# Mutations in a minibinder against an HxlR-type helix-turn-helix protein

Target, a bacterial HTH hxlR-type domain-containing protein: MSDPRLAEPKFPKIACVEDVEDAISILEGRWKMLIVAHLYGEPVLRFSELRRAIPQVSQKMLIQQLRGLEDDGVVMRTIYPQVPPKVEYQLTELGRGLGPVFLALLDWAQLRRASLGEGDVAEDESPGLQN

Starting binder, 65 residues: PIYYERYREKYKDESAQELSARAESLAREGKEHEAFSLLLILYEDKASPGQLQRLARRLKEILAQ

Modelled complex:
């Protein structure tokens, strides 16, 4: 009879950690995950539509972030040869796998906020203020 | 018209609770683009951190099916 306590324990390998670090580096920066999230919510977006969805990002920064995501295989750009040219962005199949990653990070971020005492407002109400 | 922009205007007067319920319903119908766009609207201006966590968790569960 195989006893699970006698089986060799599985330890994470350095290569597994490096894979996670590579994934994090692809999404490094303030805007990449937000861009991915908006592209996940639509079949396709034009540059101007991304600008309107994320008005906080400068045009120069948005171009840089999209180039990085394209170079990493997360986003693809399609240029339609018309006048003026139409340029569209969408997630690749690889990029679509980041939708669940976004949801997991959002869930974890709220767990972290709760551990720091930054939960919902009701948790911060002073009990002594009646009048 | 893209879902994010259309839904921001169409549902501008709805509460975070109403939008969250709508996003869950859309996800159950297999309309994940639409559900995710509502999540983004909630993230931007309408929902508390706790409301966002609960919706994200529910969407994960629904979409994993």
């Amino acid at each position: 009879m195989s006893d699970p306590r006698l089986a060799e324990p599985k330890f994470p390998k350095i290569a597994c950690v490096e894979d996670v670090e590579d994934a994090i580096s692809i999404l490094e920066g303030r805007w990449k995950m937000l861009i991915v999230a908006h592209l996940y919510g639509e079949p396709v977006l034009r540059f101007s539509e991304l600008r309107r969805a994320i008005p906080q990002v400068s045009q120069k920064m948005l171009i840089q972030q999209l180039r990085g995501l394209e170079d990493d295989g997360v986003v693809m750009r399609t240029i339609y040869p018309q006048v003026p040219p139409k340029v569209e962005y969408q997630l690749t199949e690889l990029g679509r796998g980041l939708g669940p990653v976004f949801l997991a990070l959002l869930d974890w971020a709220q767990l972290r906020r709760a551990s720091l005492g930054e939960g919902d407002v009701a948790e911060d109400e002073s009990p002594g203020l009646q009048n | 018209p893209i879902y994010y922009e259309r839904y921001r205007e169409k549902y501008k007067d709805e509460s975070a609770q109403e939008l969250s319920a709508r996003a869950e319903s859309l996800a159950r119908e297999g309309k994940e683009h639409e559900a995710f766009s509502l999540l983004l609207i909630l993230y931007e201006d309408k929902a508390s951190p706790g409301q966002l966590q609960r919706l994200a968790r529910r969407l994960k569960e629904i979409l994993a099916q």

The site on the target combined a largely nonpolar helical surface (A37, Y40, F102, L103, L106) with a loop carrying E42 and P43 and the charged residues R52, R96 and D107. The binder met it mainly through its N-terminus and helices 1, 3 and 4. All structures and binding outcomes here are predictions from a modeled interface, not measurements.

## 1. Y3R+E5N+F36I

Predicted affinity for Y3R+E5N+F36I was far lower than for the starting design, the first incumbent. Binder Y3 had rested against target E42 and P43, E5 had paired with target R52, and F36 had contacted target A37, Y40, F102 and L103. The variant could not be placed reliably, and the loss could not be assigned to one mutation.

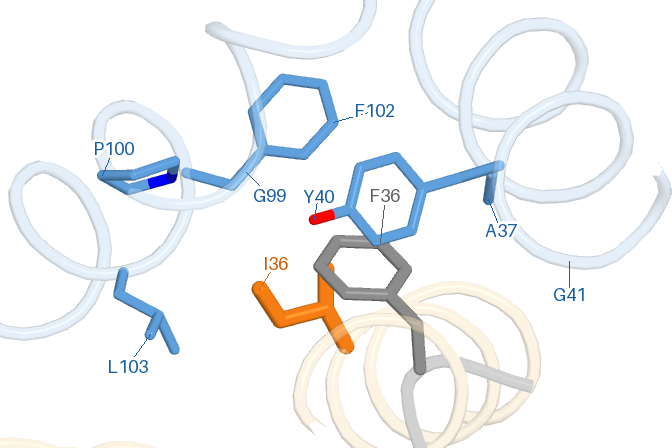
F36I is shown with the old side chain in gray, the new in orange, and target residues including A37, Y40, F102 and L103 in blue. Dashes in these pictures mark polar contacts in a single prediction; the description keeps to bonds found in a majority of the models.

## 2. Y3L+L40I+L52Y

Y3L+L40I+L52Y was computed to be strongly unfavorable. It removed the binder's ring beside target P43, moved a side-chain branch beside target A37 and H38, and enlarged a residue with no persistent contact. No dependable binding geometry emerged to separate these effects.

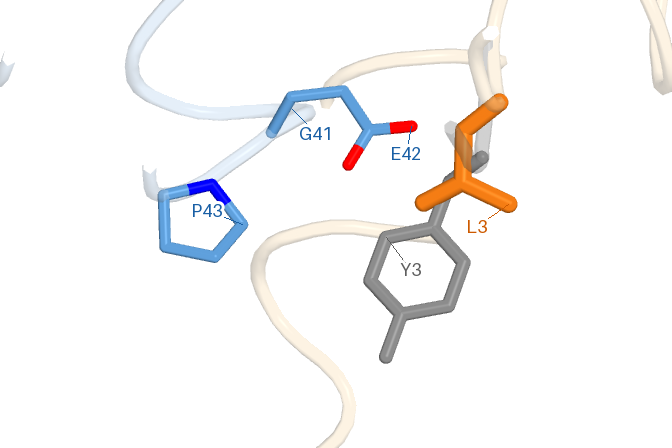
Y3L is shown with target G41, E42 and P43.

## 3. H33M+L39E+L52R

With H33M+L39E+L52R, predicted affinity fell steeply. Binder H33 had hydrogen-bonded to the backbone of target Y40, and binder L39 had touched target L106. Losing that bond or putting charge against leucine could have been costly, although the variant's placement was uncertain.

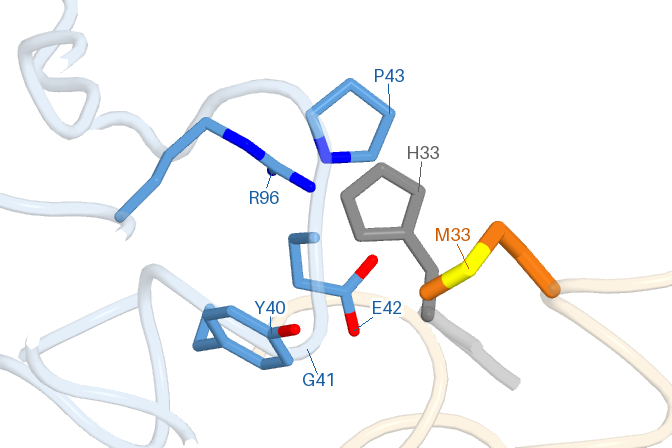
H33M is overlaid on the incumbent's pose near target Y40, G41 and P43.

## 4. Q53K

Q53K lowered predicted affinity. The binder's glutamine had hydrogen-bonded to target D107 and lain against target Q110. Lysine could in principle pair with aspartate, but no reliable complex supported this, suggesting that the shorter, neutral amide fitted better.

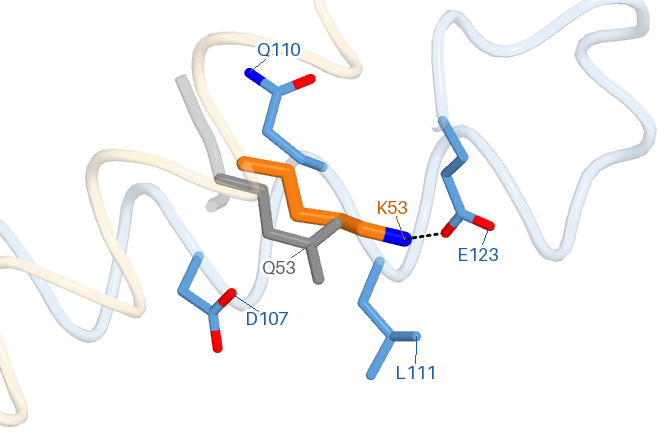
Q53K is shown with target D107, Q110 and L111.

## 5. E32Q

E32Q was computed to be unfavorable. Binder E32 had formed a hydrogen bond to target Y40 and a salt bridge with target R96. The new contacts were unresolved, but glutamine keeps the shape without the charge, which pointed to the salt bridge.

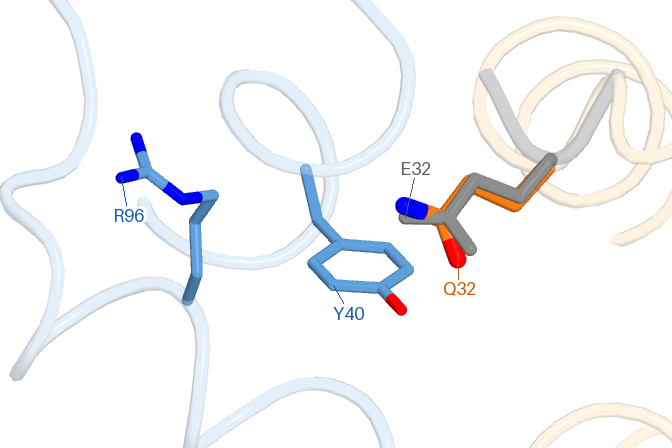
E32Q is shown with target Y40 and R96.

## 6. H33V

Predicted affinity was much lower with H33V, and the binder's position became uncertain. Valine's side chain cannot reproduce histidine's hydrogen bond to the target Y40 backbone, and probably covered target G41 and P43 less well. The same missing bond may have hurt the earlier methionine variant.

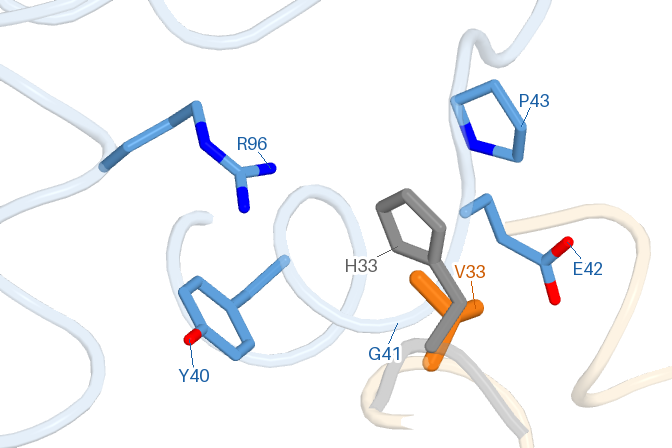
H33V is overlaid on the incumbent's pose near target Y40, G41 and P43.

## 7. K60R

K60R was computed to be favorable and entered the incumbent. Both side chains lay against target L103 and A104 and formed a salt bridge with target D107. Arginine's broader charged group may have fitted better, but the unchanged contacts did not establish why.

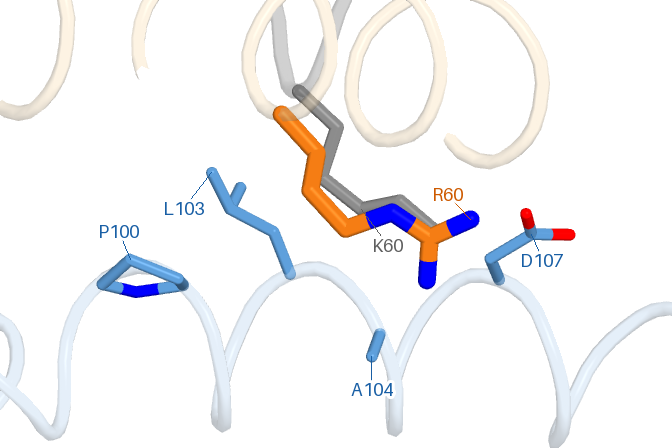
K60R is shown with target L103, A104 and D107.

## 8. I2T

I2T raised predicted affinity and was carried forward. Threonine kept isoleucine's contacts with target E42, L45 and E49, while binder P49 lost its contact with target D120. A smaller, polar side chain plausibly suited the two neighboring glutamates.

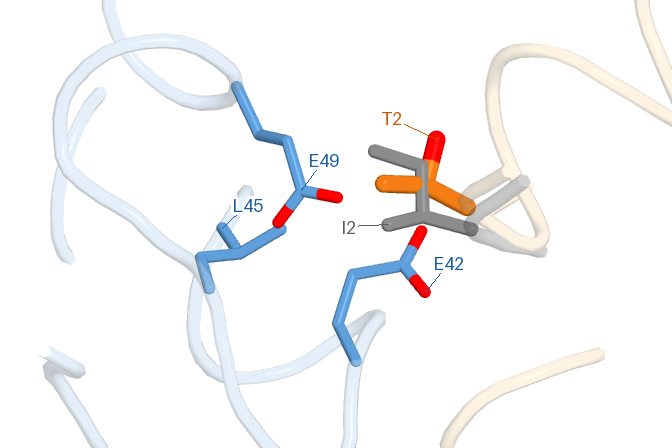
I2T is shown with target E42, L45 and E49.

## 9. F36L

F36L gave far lower predicted affinity. The binder's phenylalanine had bridged target A37 and Y40 on one helix and F102 and L103 on another, whereas leucine yielded no well-defined complex. Nonpolar character alone appeared insufficient, consistent with the earlier variant containing F36I.

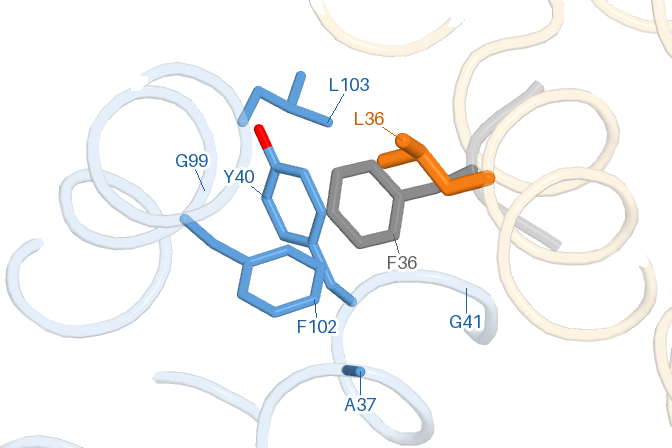
F36L is shown with target A37, Y40, F102 and L103.

## 10. R57K

R57K was computed to be unfavorable. Binder R57 had lain against target D107 in a salt bridge, but lysine only grazed that residue. Since the charge was conserved, arginine's reach and geometry probably mattered.

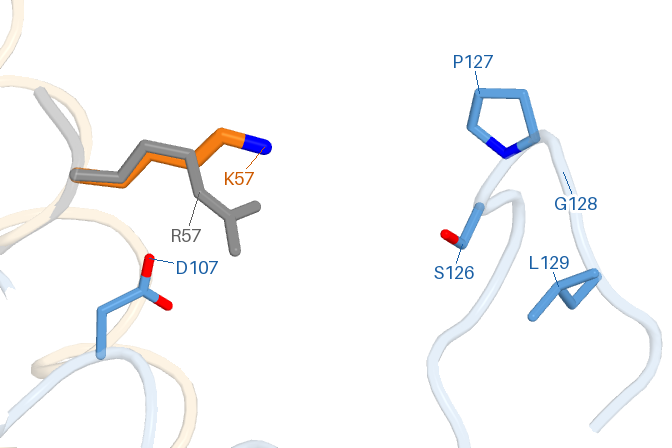
R57K is shown with target D107 and S126 through L129.

## 11. S48K+L52E+A56L

Predicted affinity dropped sharply for S48K+L52E+A56L. In the binder, K48 lost serine's hydrogen bond to target D120, E52 gained one to target Q110, and L56 touched target L106 but no longer L103. Binder H33 and Q53 also lost packing against target P43 and D107, respectively, and binder G50 lost its backbone bond to target D120. The bulkier leucine may have displaced helix 4, although no variant isolated it.

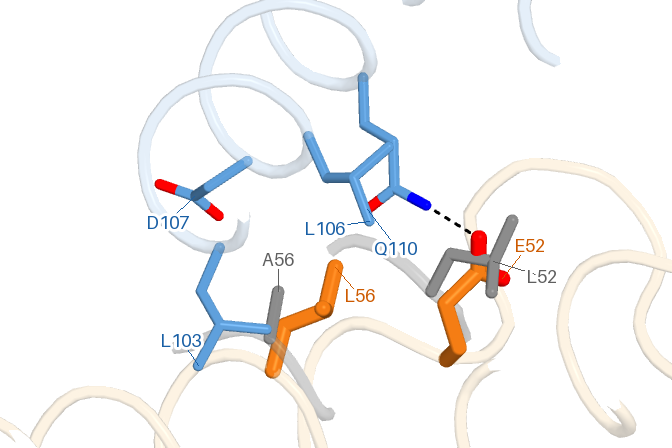
A56L and L52E are shown with target L103, L106, D107 and Q110.

## 12. R57E

R57E was computed to be highly unfavorable. The salt bridge with target D107 gave way to marginal contact. Repulsion between the two carboxylates would explain why this loss exceeded that with lysine.

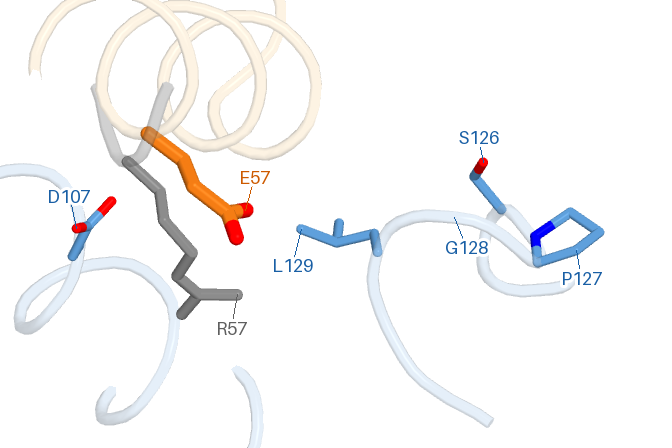
R57E is shown with target D107 and S126 through L129.

## 13. K12R+S37A+E44R

K12R+S37A+E44R had higher predicted affinity and became the incumbent. Binder position 12 made no lasting contact before or after, and position 44 lost a faint contact with target H38. Binder S37 had hydrogen-bonded to target E42 and the G41 backbone, both of which alanine merely brushed. The backbone bond from binder G50 to target D120 also disappeared.

These contacts did not explain the gain. Added positive charge may have suited the target's acidic residues, but no single mutation could be credited.

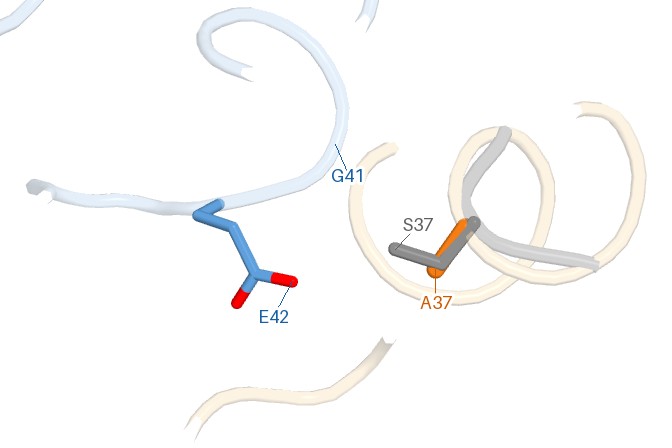
S37A is shown with target G41 and E42.

## 14. Y4F

Y4F greatly lowered predicted affinity. Binder Y4 had nestled against target H38 and A53 and made a backbone hydrogen bond to target E42. Phenylalanine lacks only the hydroxyl, yet the variant had no trustworthy placement. The hydroxyl therefore seemed important, for reasons the contacts did not reveal.

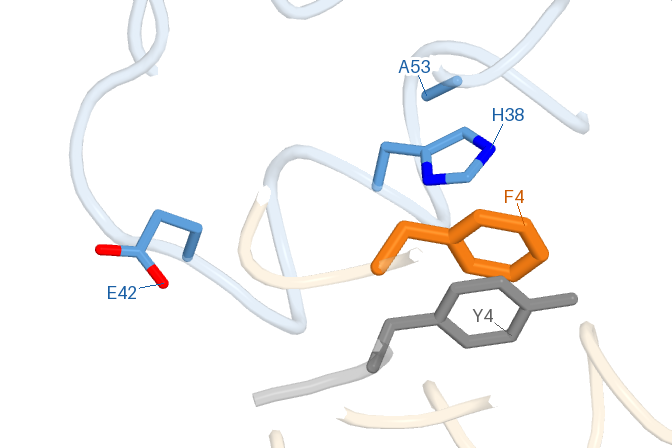
Y4F is shown with target H38, E42 and A53.

## 15. S48D

S48D left predicted affinity essentially unchanged and was not retained. By this stage binder S48 no longer bonded to target D120, and aspartate likewise found no regular partner.

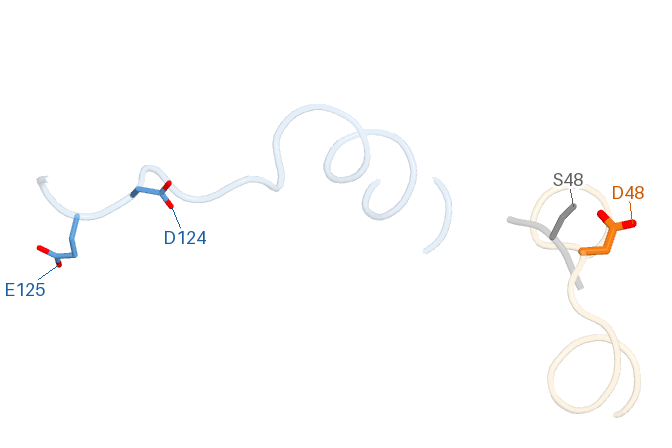
S48D is shown with target D124 and E125.

## 16. Q51E

Q51E was computed to be favorable and was kept. Neither side chain at this helix 4 position consistently touched the target, so direct contacts offered no explanation. An effect within the binder was possible.

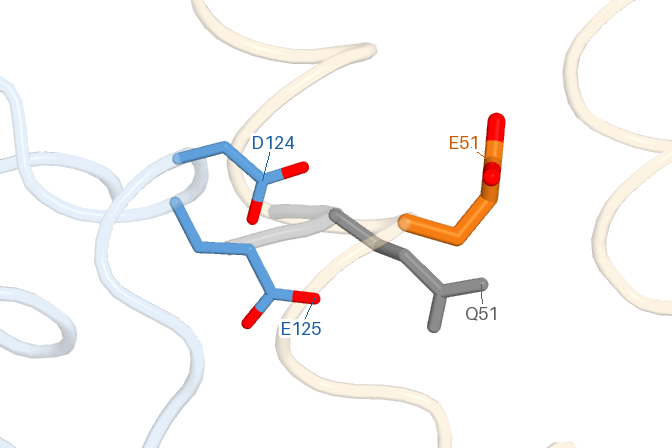
Q51E is shown with target D124 and E125.

## 17. L40Y

For L40Y, predicted affinity was far lower. Binder L40 had fitted against target A37, H38 and F102, while the variant's binding geometry was unresolved. Tyrosine was probably too large or too polar for that space.

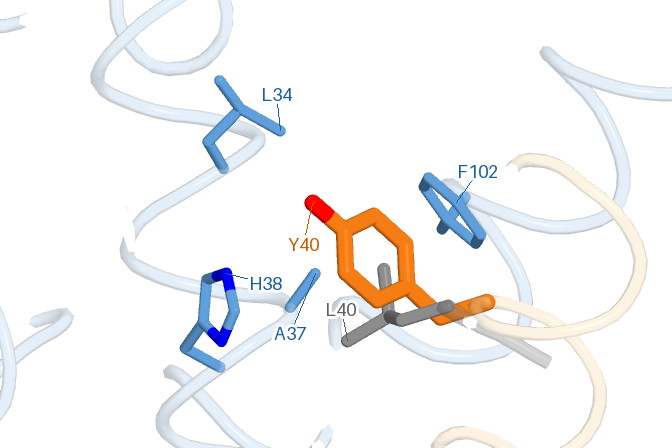
L40Y is shown with target L34, A37, H38 and F102.

## The final design and the target's preferences

The best design carried I2T+K12R+S37A+E44R+Q51E+K60R, and its predicted affinity was far higher than that of the starting binder.

Final binder: PTYYERYREKYRDESAQELSARAESLAREGKEHEAFALLLILYRDKASPGELQRLARRLREILAQ

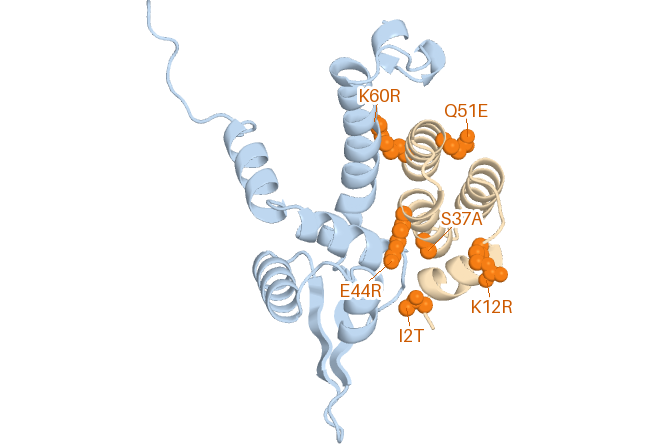
The final complex is shown with the target in pale blue, the binder in pale orange and the mutated side chains as orange spheres.

In this confidently modeled complex, binder R44 hydrogen-bonded to the backbone of target A53, a contact absent when the mutation was introduced. Binder R60 still lay against target L103 and A104, but without its earlier salt bridge.

The predictions favored preserving the core of binder helix 3: an aromatic F36 spanning two target helices, leucine at 40, histidine at 33 for the target Y40 backbone, and an acidic E32 facing target R96. Around target D107, they favored a neutral glutamine at binder position 53 and arginine over lysine at 57 and 60. Near the binder's N-terminus, they preferred a small, polar threonine at 2 and tyrosine at 4. Binder Y3, E5, L39 and A56 also contacted the target, but were changed only in combinations, leaving their individual importance uncertain.

Predicted gains came from modest substitutions at existing contacts and from variants that altered the periphery. The changes to avoid in the binder were removing the ring at 33 or 36, the hydroxyl at 4 or the charge at 32, placing lysine at 53 or a bulky tyrosine at 40, and setting an acid at 57 opposite target D107.